# Reshaping a nanobody against restriction alleviation protein Lar

The nanobody covers a mixed surface on restriction alleviation protein Lar from Lachnospiraceae. The patch takes in part of a helix, strand residues and several loops, with glutamates, a histidine and an arginine alongside nonpolar side chains.

Target sequence: MRKEWIDIIPQIANDFDSIHQIKCPNCGKNEMEYIYIGDKKTKIGYLQIWCNECLKGIYVSRAVAPQNARFVTYDDDLKNIVPKYEFIEG

Starting nanobody: QVQLVETGGGLVQAGGSLRLSCVASGGSFSLFRVGWFRQAPGKERDFVAGIYWIGGDTYYQDSVKGRFTISRDNAKNTVYLQMNSLKPEDTAVYYCKAILFPEENPGVIIRVWGRGTLVTVSS

Here is the predicted structure of the unmutated complex.
């Protein structure tokens, strides 16, 4: 259910470390992770949110990385930052 | 096979300090994140503190902020938990958990738990 995953974003907006306190909408484990990926100058790109337990997640296109969020650029090697996960549909 | 081994647990009086160590070894891998969790008898395993390997960012459960410090030694694949101002409610088995990428399977993440180390805080 994509809506429950999207609703994580406002819950962590004031304290991104709080994502580790959030239960996965799919499996209920406290295994949530996020990263902003984007352009070095504009910070515009993607937000990815996933669960390290069940390896399900979503991405949000056209996201602007906040100053205090974990952020990597399009030039970075994502293999050791973002795992392969299954997108949540609907 | 990647293994995690915790050390440093024991019995300590309230107000005391302990330092836990967690060593990751076996195979070739890139660490992503390492954290400490604890489980008191009859309770669920609770998050305590974590550290991202790249960048070194740390984060803590509210109840331990200011008392516990997580740190790492990149060269030794080791994570430490310095526990100060210990309270009886900190009594638990402390587990180390690593999230890592095995070198032989790029983009695939695995999670590894240690066997735990008992911390007992007496009043």

All structures and outcomes here are computed, not measured, and each effect comes from comparing predicted interfaces. Numbering runs sequentially along each chain rather than by an antibody scheme.

At the start, the binder's CDR1 and CDR2 loops meet target His20 and Glu33. CDR3 reaches target Glu31, Asn52, Glu53 and the stretch from Lys79 to Lys84. Each candidate is built on and compared with the current lead, the best design so far.

## 1. p.Thr58Ser

Binder Thr58 in CDR2 only grazes target Asp17. The replacement leaves predicted affinity about as it is and is not kept. Serine grazes the same residue, which suggests that the threonine methyl group contributes little.

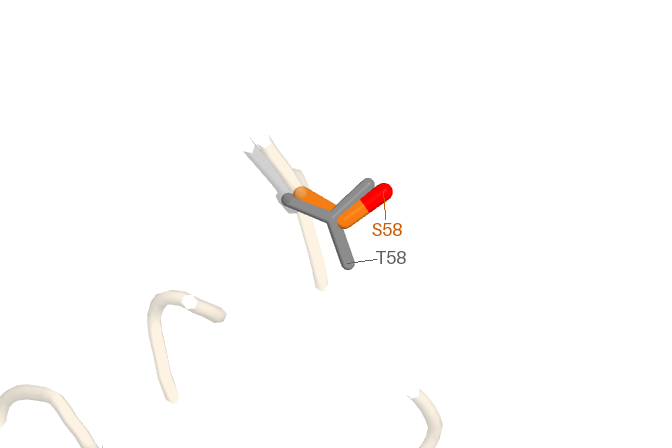
Close-up of p.Thr58Ser, with the old side chain gray and the new one orange; target residues, blue in close-ups, are too distant to be drawn here. The close-ups each come from a single predicted structure, whose polar contacts are dashed; some don't hold up in repeat predictions, and the text doesn't count them.

## 2. p.Arg111Lys

Binder Arg111 in CDR3 rests on target Asn52 and Glu53, hydrogen-bonding to the backbone of the first and forming a salt bridge with the second. Lysine appears to improve modelled binding, and this candidate becomes the current lead. Lys111 pairs with both target Glu31 and Glu53, and the backbone of binder Pro106 gains a hydrogen bond to target Lys84. The smaller charged tip may fit better between the glutamates.

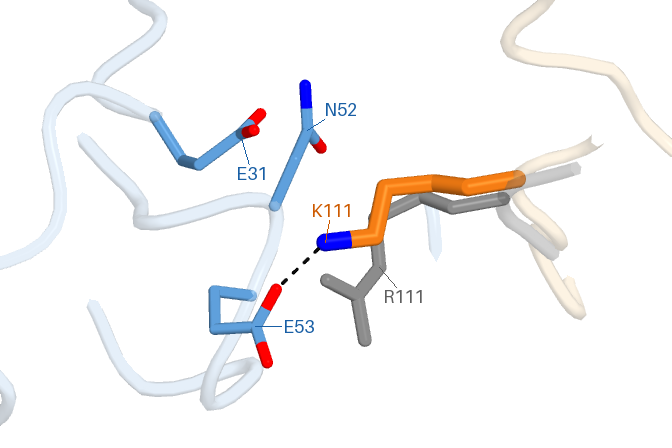
p.Arg111Lys with target Glu31, Asn52 and Glu53.

## 3. p.Arg33Tyr

Binder Arg33 in CDR1 lies against target His20, hydrogen-bonds to it and pairs with target Glu33. The variant is predicted to be strongly affinity-lowering and is dropped. It cannot be placed reliably on the target, plausibly because a rigid, neutral ring cannot supply the salt bridge.

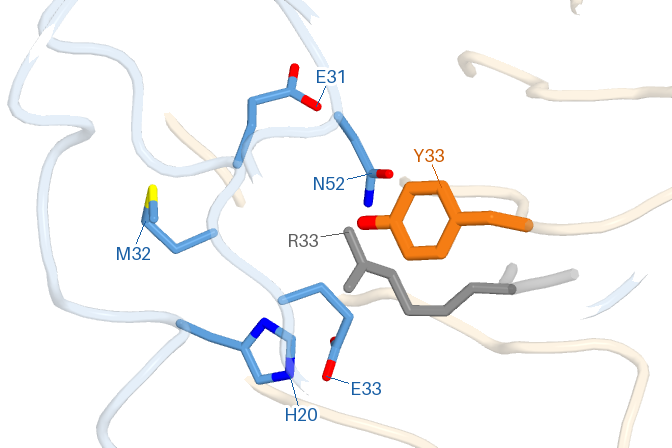
p.Arg33Tyr near target His20, Glu31 and Glu33.

## 4. p.Ile54Val

Binder Ile54 in CDR2 sits against target Ile81. In the model, the variant engages the target about as strongly as the current lead, which stays. Valine only brushes target Arg70 and Ile81, so the closer contact seems dispensable.

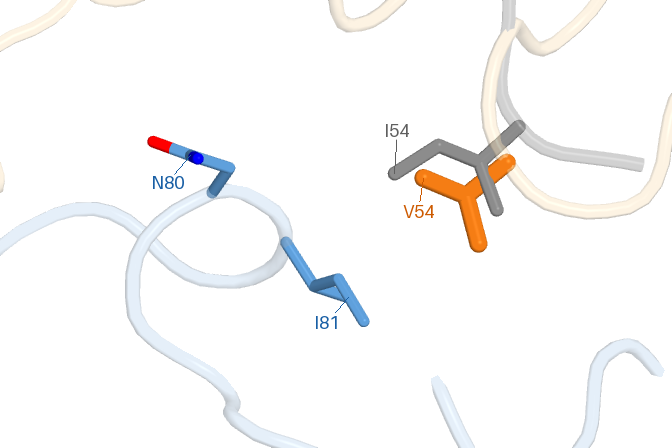
p.Ile54Val beside target Asn80 and Ile81.

## 5. p.Tyr52Asn

Binder Tyr52 in CDR2 hydrogen-bonds to target His20 and Glu33 and lies against Glu33 and Arg70. All told, the variant is predicted to bind far more weakly and is discarded. No dependable complex emerges. Asparagine is polar, but probably too short to reproduce the ring's packing and the hydroxyl's reach.

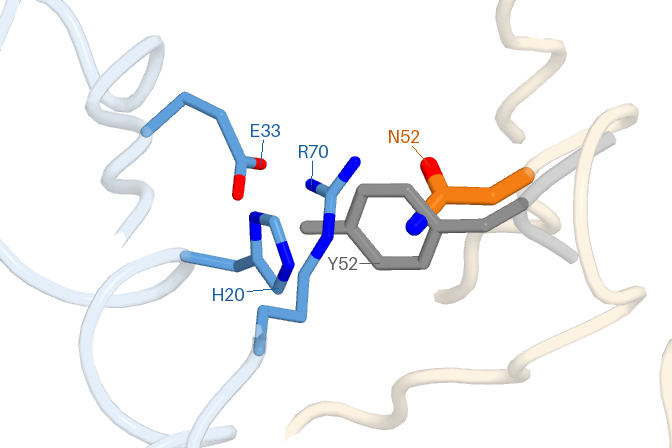
p.Tyr52Asn with target His20, Glu33 and Arg70.

## 6. p.Lys111His

Binder Lys111 forms salt bridges with target Glu31 and Glu53. Histidine improves predicted affinity and is carried forward. It nestles against target Glu31 and Asn52 and restores the hydrogen bond to the Asn52 backbone, while binder Ile99 also gains contact with Asn52. A close fit seems to matter more here than a full positive charge.

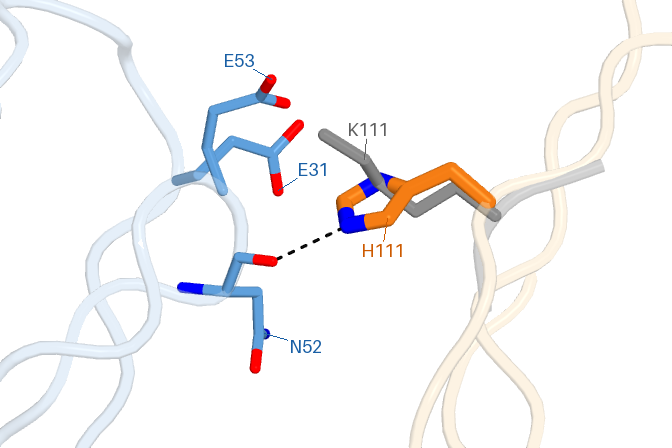
p.Lys111His with target Glu31, Asn52 and Glu53.

## 7. p.Gly107Tyr

Binder Gly107 in CDR3 shares a backbone-to-backbone hydrogen bond with target Lys84. Tyrosine appears to impair modelled binding, so glycine stays. The backbone bond survives, the ring meets target Lys79, and binder Pro106 shifts from target Lys84 to Lys79 and Asn80. However, binder Ser30 loses its bond to target Asn80, and binder Ile109 leaves target Leu55. Making room for the ring may cost more than its contacts return.

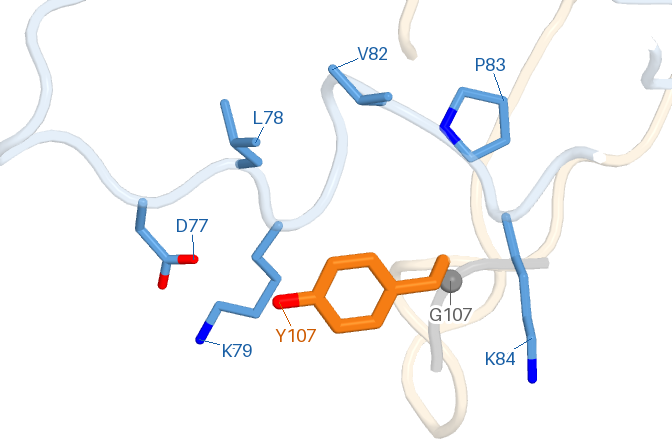
p.Gly107Tyr near target Lys79, Pro83 and Lys84.

## 8. p.Phe32Asn/p.Tyr52Pro

Binder Phe32 in CDR1 rests on target Glu33 and Ile81, while Tyr52 contacts target His20, Glu33 and Arg70. The pair is computed to be strongly affinity-lowering and is dropped. Asn32 bonds to the target backbone at Asn80 and Ile81, but Pro52 makes no lasting contact. Binder Arg33 loses a salt bridge to target Glu31 and sits near the like-charged target Arg70. Losing tyrosine is a likely contributor, though the two replacements are not separated.

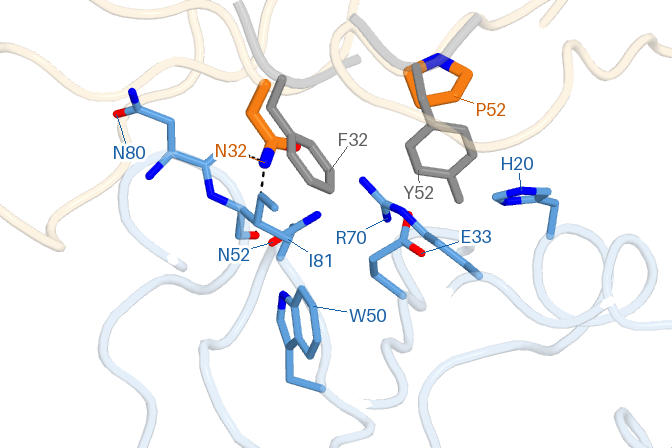
p.Phe32Asn/p.Tyr52Pro near target His20, Glu33, Arg70, Asn80 and Ile81.

## 9. p.His111Asp

Binder His111 touches target Glu31 and Asn52 and bonds to the latter's backbone. The variant is predicted to engage the target far less strongly than the current lead and is rejected. Its placement is uncertain, but aspartate would bring negative charge toward target Glu31 and Glu53, making repulsion a likely cause.

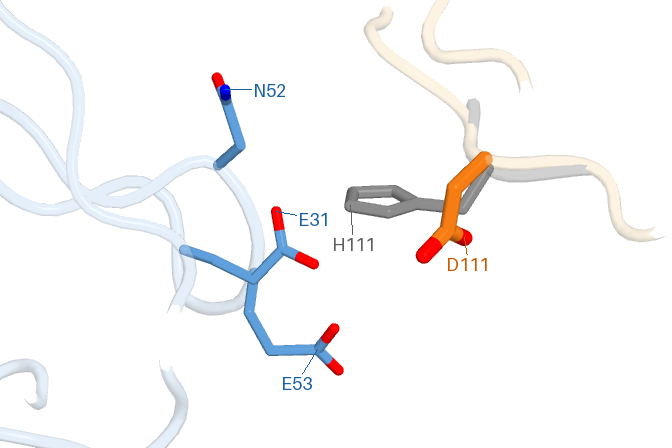
p.His111Asp overlaid on the earlier design's pose, with target Glu31, Asn52 and Glu53.

## 10. p.Ile54Asp/p.Phe101Asn

Binder Ile54 skims target Asn80 and Ile81, and Phe101 in CDR3 covers target Asn80, Val82 and Pro83. Overall, the variant is expected to bind far more weakly and is not kept. The model finds no convincing arrangement. Polar side chains probably suit this partly nonpolar loop poorly, but neither replacement can be blamed alone.

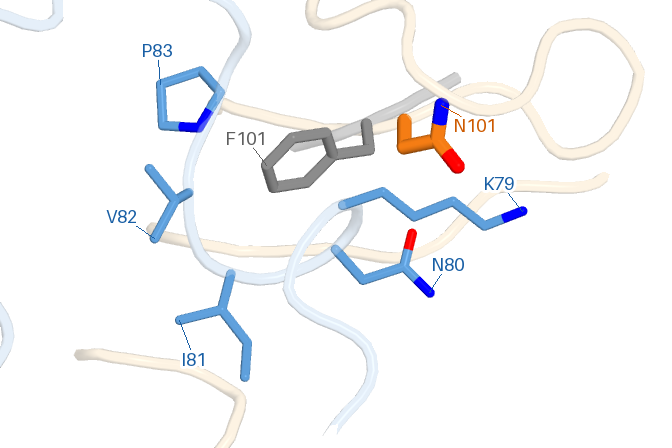
p.Phe101Asn beside target Lys79 through Pro83.

## 11. p.Arg33Lys/p.Leu100Val

Binder Arg33 now contacts target His20 and pairs with target Glu31 and Glu33; Leu100 in CDR3 has no persistent target contact. Together the replacements improve predicted affinity, and both enter the current lead. Lys33 keeps only the Glu33 salt bridge, Val100 stays off the target, and binder Phe32 gains contact with target Trp50. That repacking may help, but the contacts do not fully explain the gain or show which replacement supplies it.

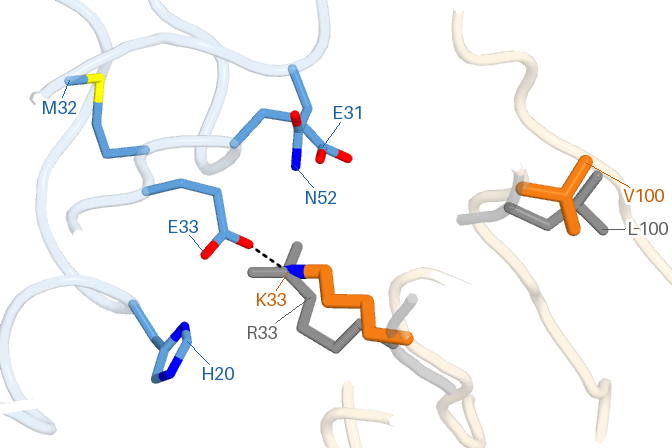
p.Arg33Lys/p.Leu100Val with target His20, Glu31 and Glu33.

## 12. p.Lys33Tyr/p.Ile109Phe

Binder Lys33 pairs with target Glu33, and Ile109 in CDR3 sits among target Asn52, Leu55 and Pro83. The combination appears to impair modelled binding severely and is dropped. No trustworthy pose results. Tyrosine at 33 could account for this, as in candidate 3, so the effect of Phe109 remains unknown.

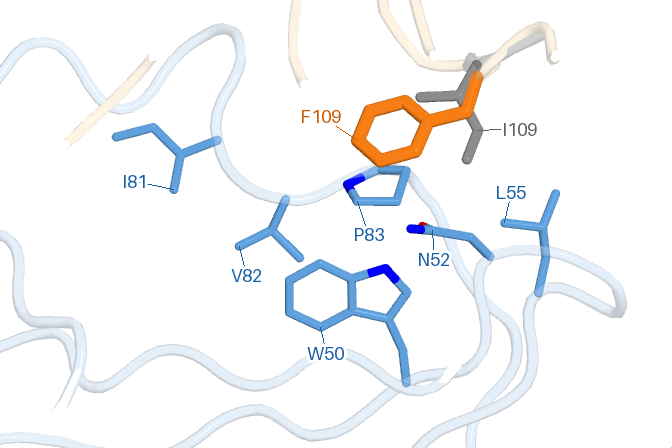
p.Ile109Phe overlaid on the earlier design's pose, near target Trp50, Asn52, Leu55 and Pro83.

## 13. p.Phe32Leu/p.Asp57Leu

Binder Phe32 lies against target Glu33 and Trp50, and Asp57 in CDR2 forms a salt bridge with target Arg70. The variant is predicted to be roughly affinity-preserving, and the current lead stands. Leu32 lightly touches target Ile81 and Pro83, and Leu57 leans on target Arg70. Binder Ile54 and His111 gain contact with target Asn80 and Glu31, respectively. The new packing may offset what is lost.

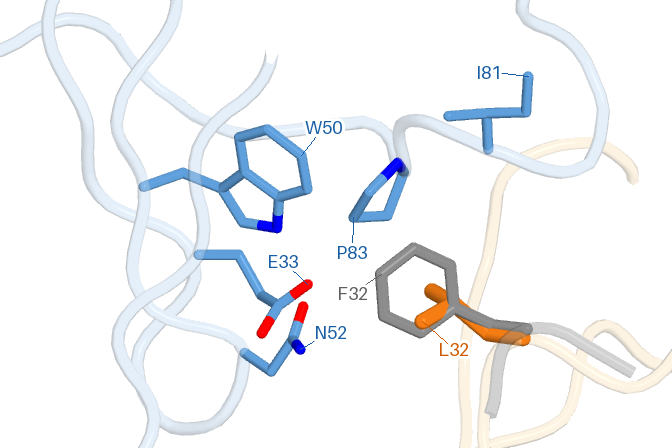
p.Phe32Leu near target Glu33, Trp50, Ile81 and Pro83.

## 14. p.Tyr52Gly

Binder Tyr52 fits against target His20, Glu33 and Arg70, hydrogen-bonding to the first two. The modelled variant engages the target far less strongly than the current lead and is discarded. It has no well-defined pose, consistent with the loss of an anchoring side chain.

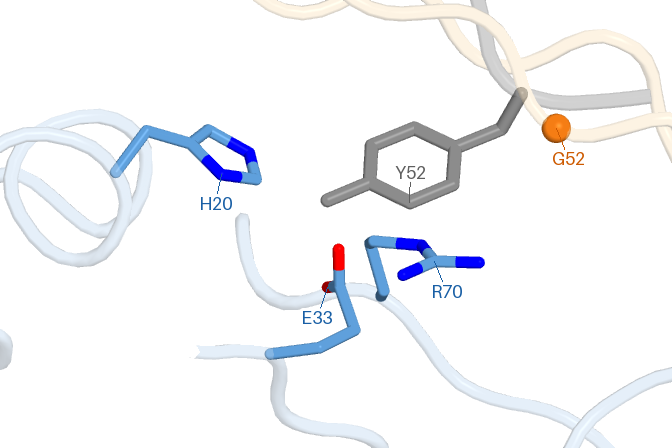
p.Tyr52Gly with target His20, Glu33 and Arg70.

## 15. p.Tyr52Arg

The same binder tyrosine, set among target His20, Glu33 and Arg70, becomes arginine. All told, predicted binding is far weaker, and tyrosine stays. Arg52 bonds to target His20 and pairs with Glu33, but brings positive charge close to target Arg70. Binder Phe32 loses contact with target Glu33 and Trp50, and binder Phe101 with target Val82. Repulsion and disturbed packing probably outweigh the new salt bridge.

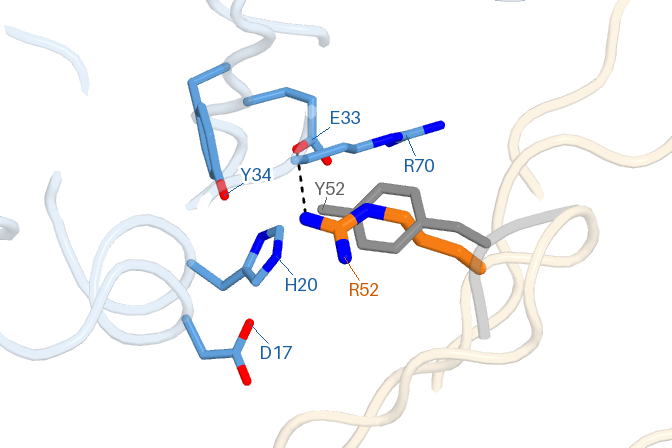
p.Tyr52Arg near target His20, Glu33 and Arg70.

## 16. p.Asp57Glu/p.Tyr59Asn

In CDR2, binder Asp57 pairs with target Arg70, and Tyr59 rests on target His20. The replacements greatly weaken predicted affinity and are not kept. Glu57 retains the salt bridge and Asn59 still touches His20, while binder Phe32 loses target Trp50. These modest changes do not explain so large a drop, and neither replacement is tested alone.

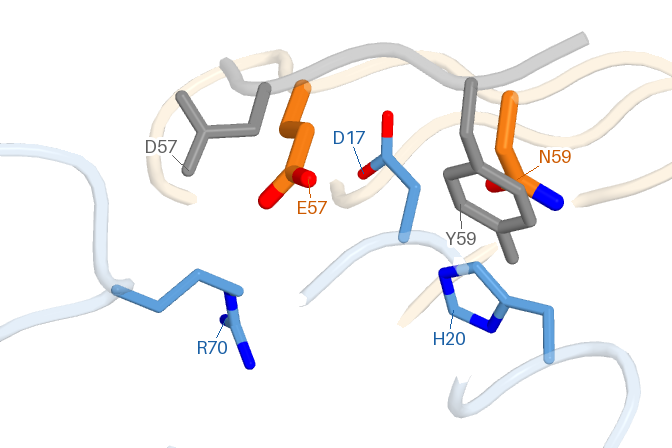
p.Asp57Glu/p.Tyr59Asn with target Asp17, His20 and Arg70.

## 17. p.Ile99His

Binder Ile99 in CDR3 lies against target Asn52. Histidine appears to have little effect on modelled binding and is not adopted. It keeps that contact and adds a hydrogen bond to target Glu31, but binder Ile109 loses target Asn52 and Leu55. The gains and losses may cancel.

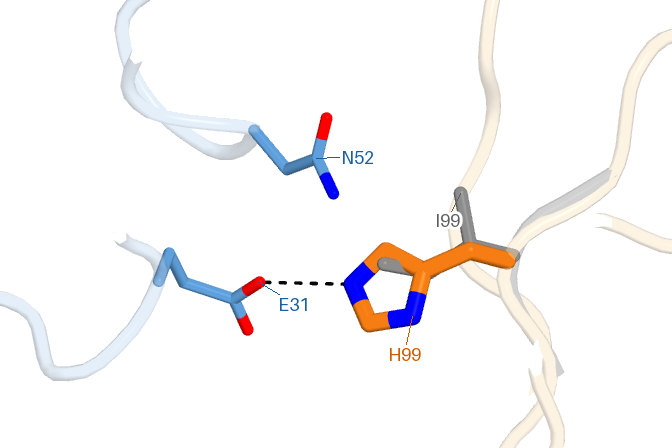
p.Ile99His beside target Glu31 and Asn52.

## 18. p.Phe32Arg

Binder Phe32 contacts target Glu33 and Trp50. The variant is computed to be strongly affinity-lowering and is dropped. Arg32 pairs with target Glu33 and bonds to the target Ile81 backbone, but approaches target Arg70, and binder Tyr52 loses its bond to Glu33. The added charge probably both repels Arg70 and competes with the tyrosine.

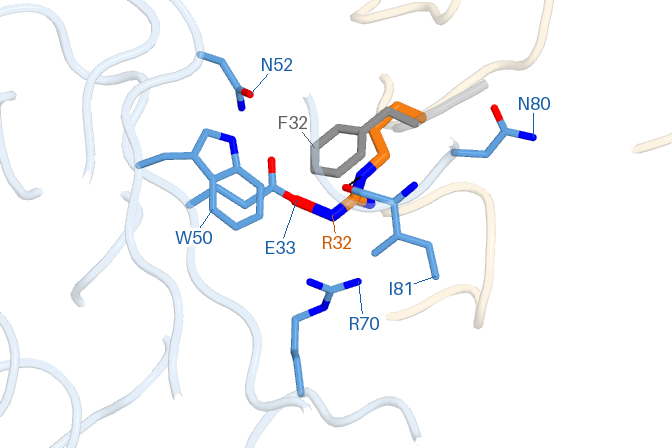
p.Phe32Arg near target Glu33, Trp50, Arg70 and Ile81.

## 19. p.Gly107Tyr

Binder Gly107 still bonds to the backbone of target Lys84, now in a design carrying Lys33 and Val100. The variant is predicted to engage the target less strongly than the current lead and is not kept. Tyr107 retains the backbone bond, hydrogen-bonds to target Asp77 and touches target Leu78 and Lys79. Among other shifts, binder Phe32 trades target Trp50 for Ile81. As in candidate 7, bulk here seems to unsettle contacts elsewhere.

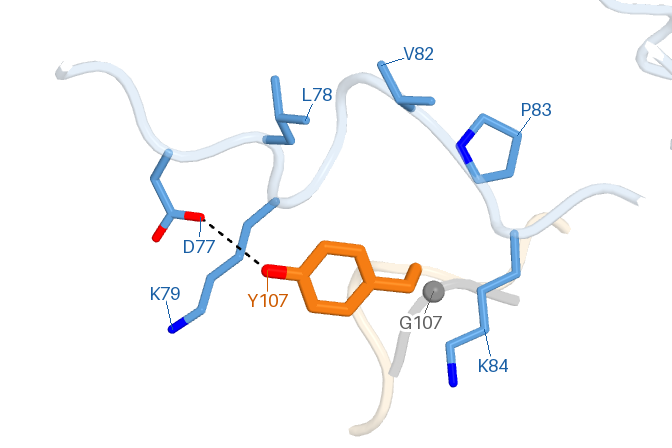
p.Gly107Tyr near target Asp77, Leu78, Lys79 and Lys84.

## The resulting design

The best design is candidate 11, which carries p.Arg33Lys/p.Leu100Val/p.Arg111His relative to the start. It is predicted to bind far better than the starting nanobody, and its interface is modelled with confidence.

Final sequence: QVQLVETGGGLVQAGGSLRLSCVASGGSFSLFKVGWFRQAPGKERDFVAGIYWIGGDTYYQDSVKGRFTISRDNAKNTVYLQMNSLKPEDTAVYYCKAIVFPEENPGVIIHVWGRGTLVTVSS

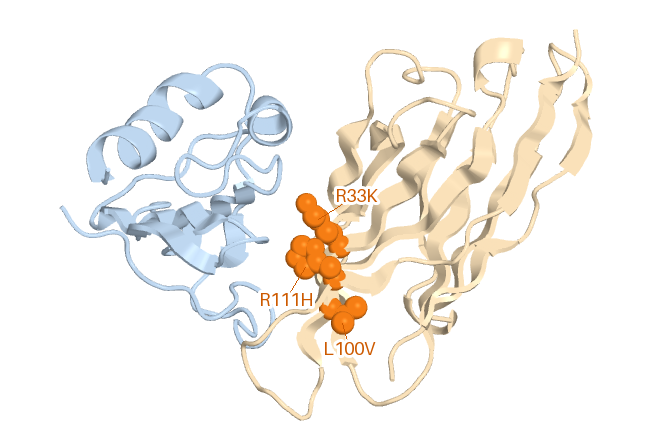
The whole final complex, with the target pale blue, the binder pale orange and side chains that differ from the start as orange spheres.

## What this target wants from a binder

Around target His20, Glu33 and Arg70, the predictions favor tyrosine at binder position 52, which combines packing with hydrogen bonds and no charge. They favor a positive side chain at 33 to pair with target Glu33, with lysine alongside Val100 the best combination tried. A hydrophobic residue suits position 32. Binder Asp57 and Tyr59 are worth keeping, although leucines at 32 and 57 are tolerated together.

Near target Glu31, Asn52 and Glu53, the predictions prefer histidine at binder 111, then lysine, then arginine. Along the target loop from Asn80 to Lys84, the best design relies on hydrophobic packing from binder Phe101 and Ile109 and a backbone bond from the compact Gly107. The replacements tried singly at binder 54, 58 and 99 make little difference.

The predictions disfavor replacing binder Tyr52, putting tyrosine at 33 or 107, placing aspartate at 111, and making 54 and 101 polar together. They also disfavor arginine at 32 or 52, where a salt bridge to target Glu33 comes with a like charge beside target Arg70.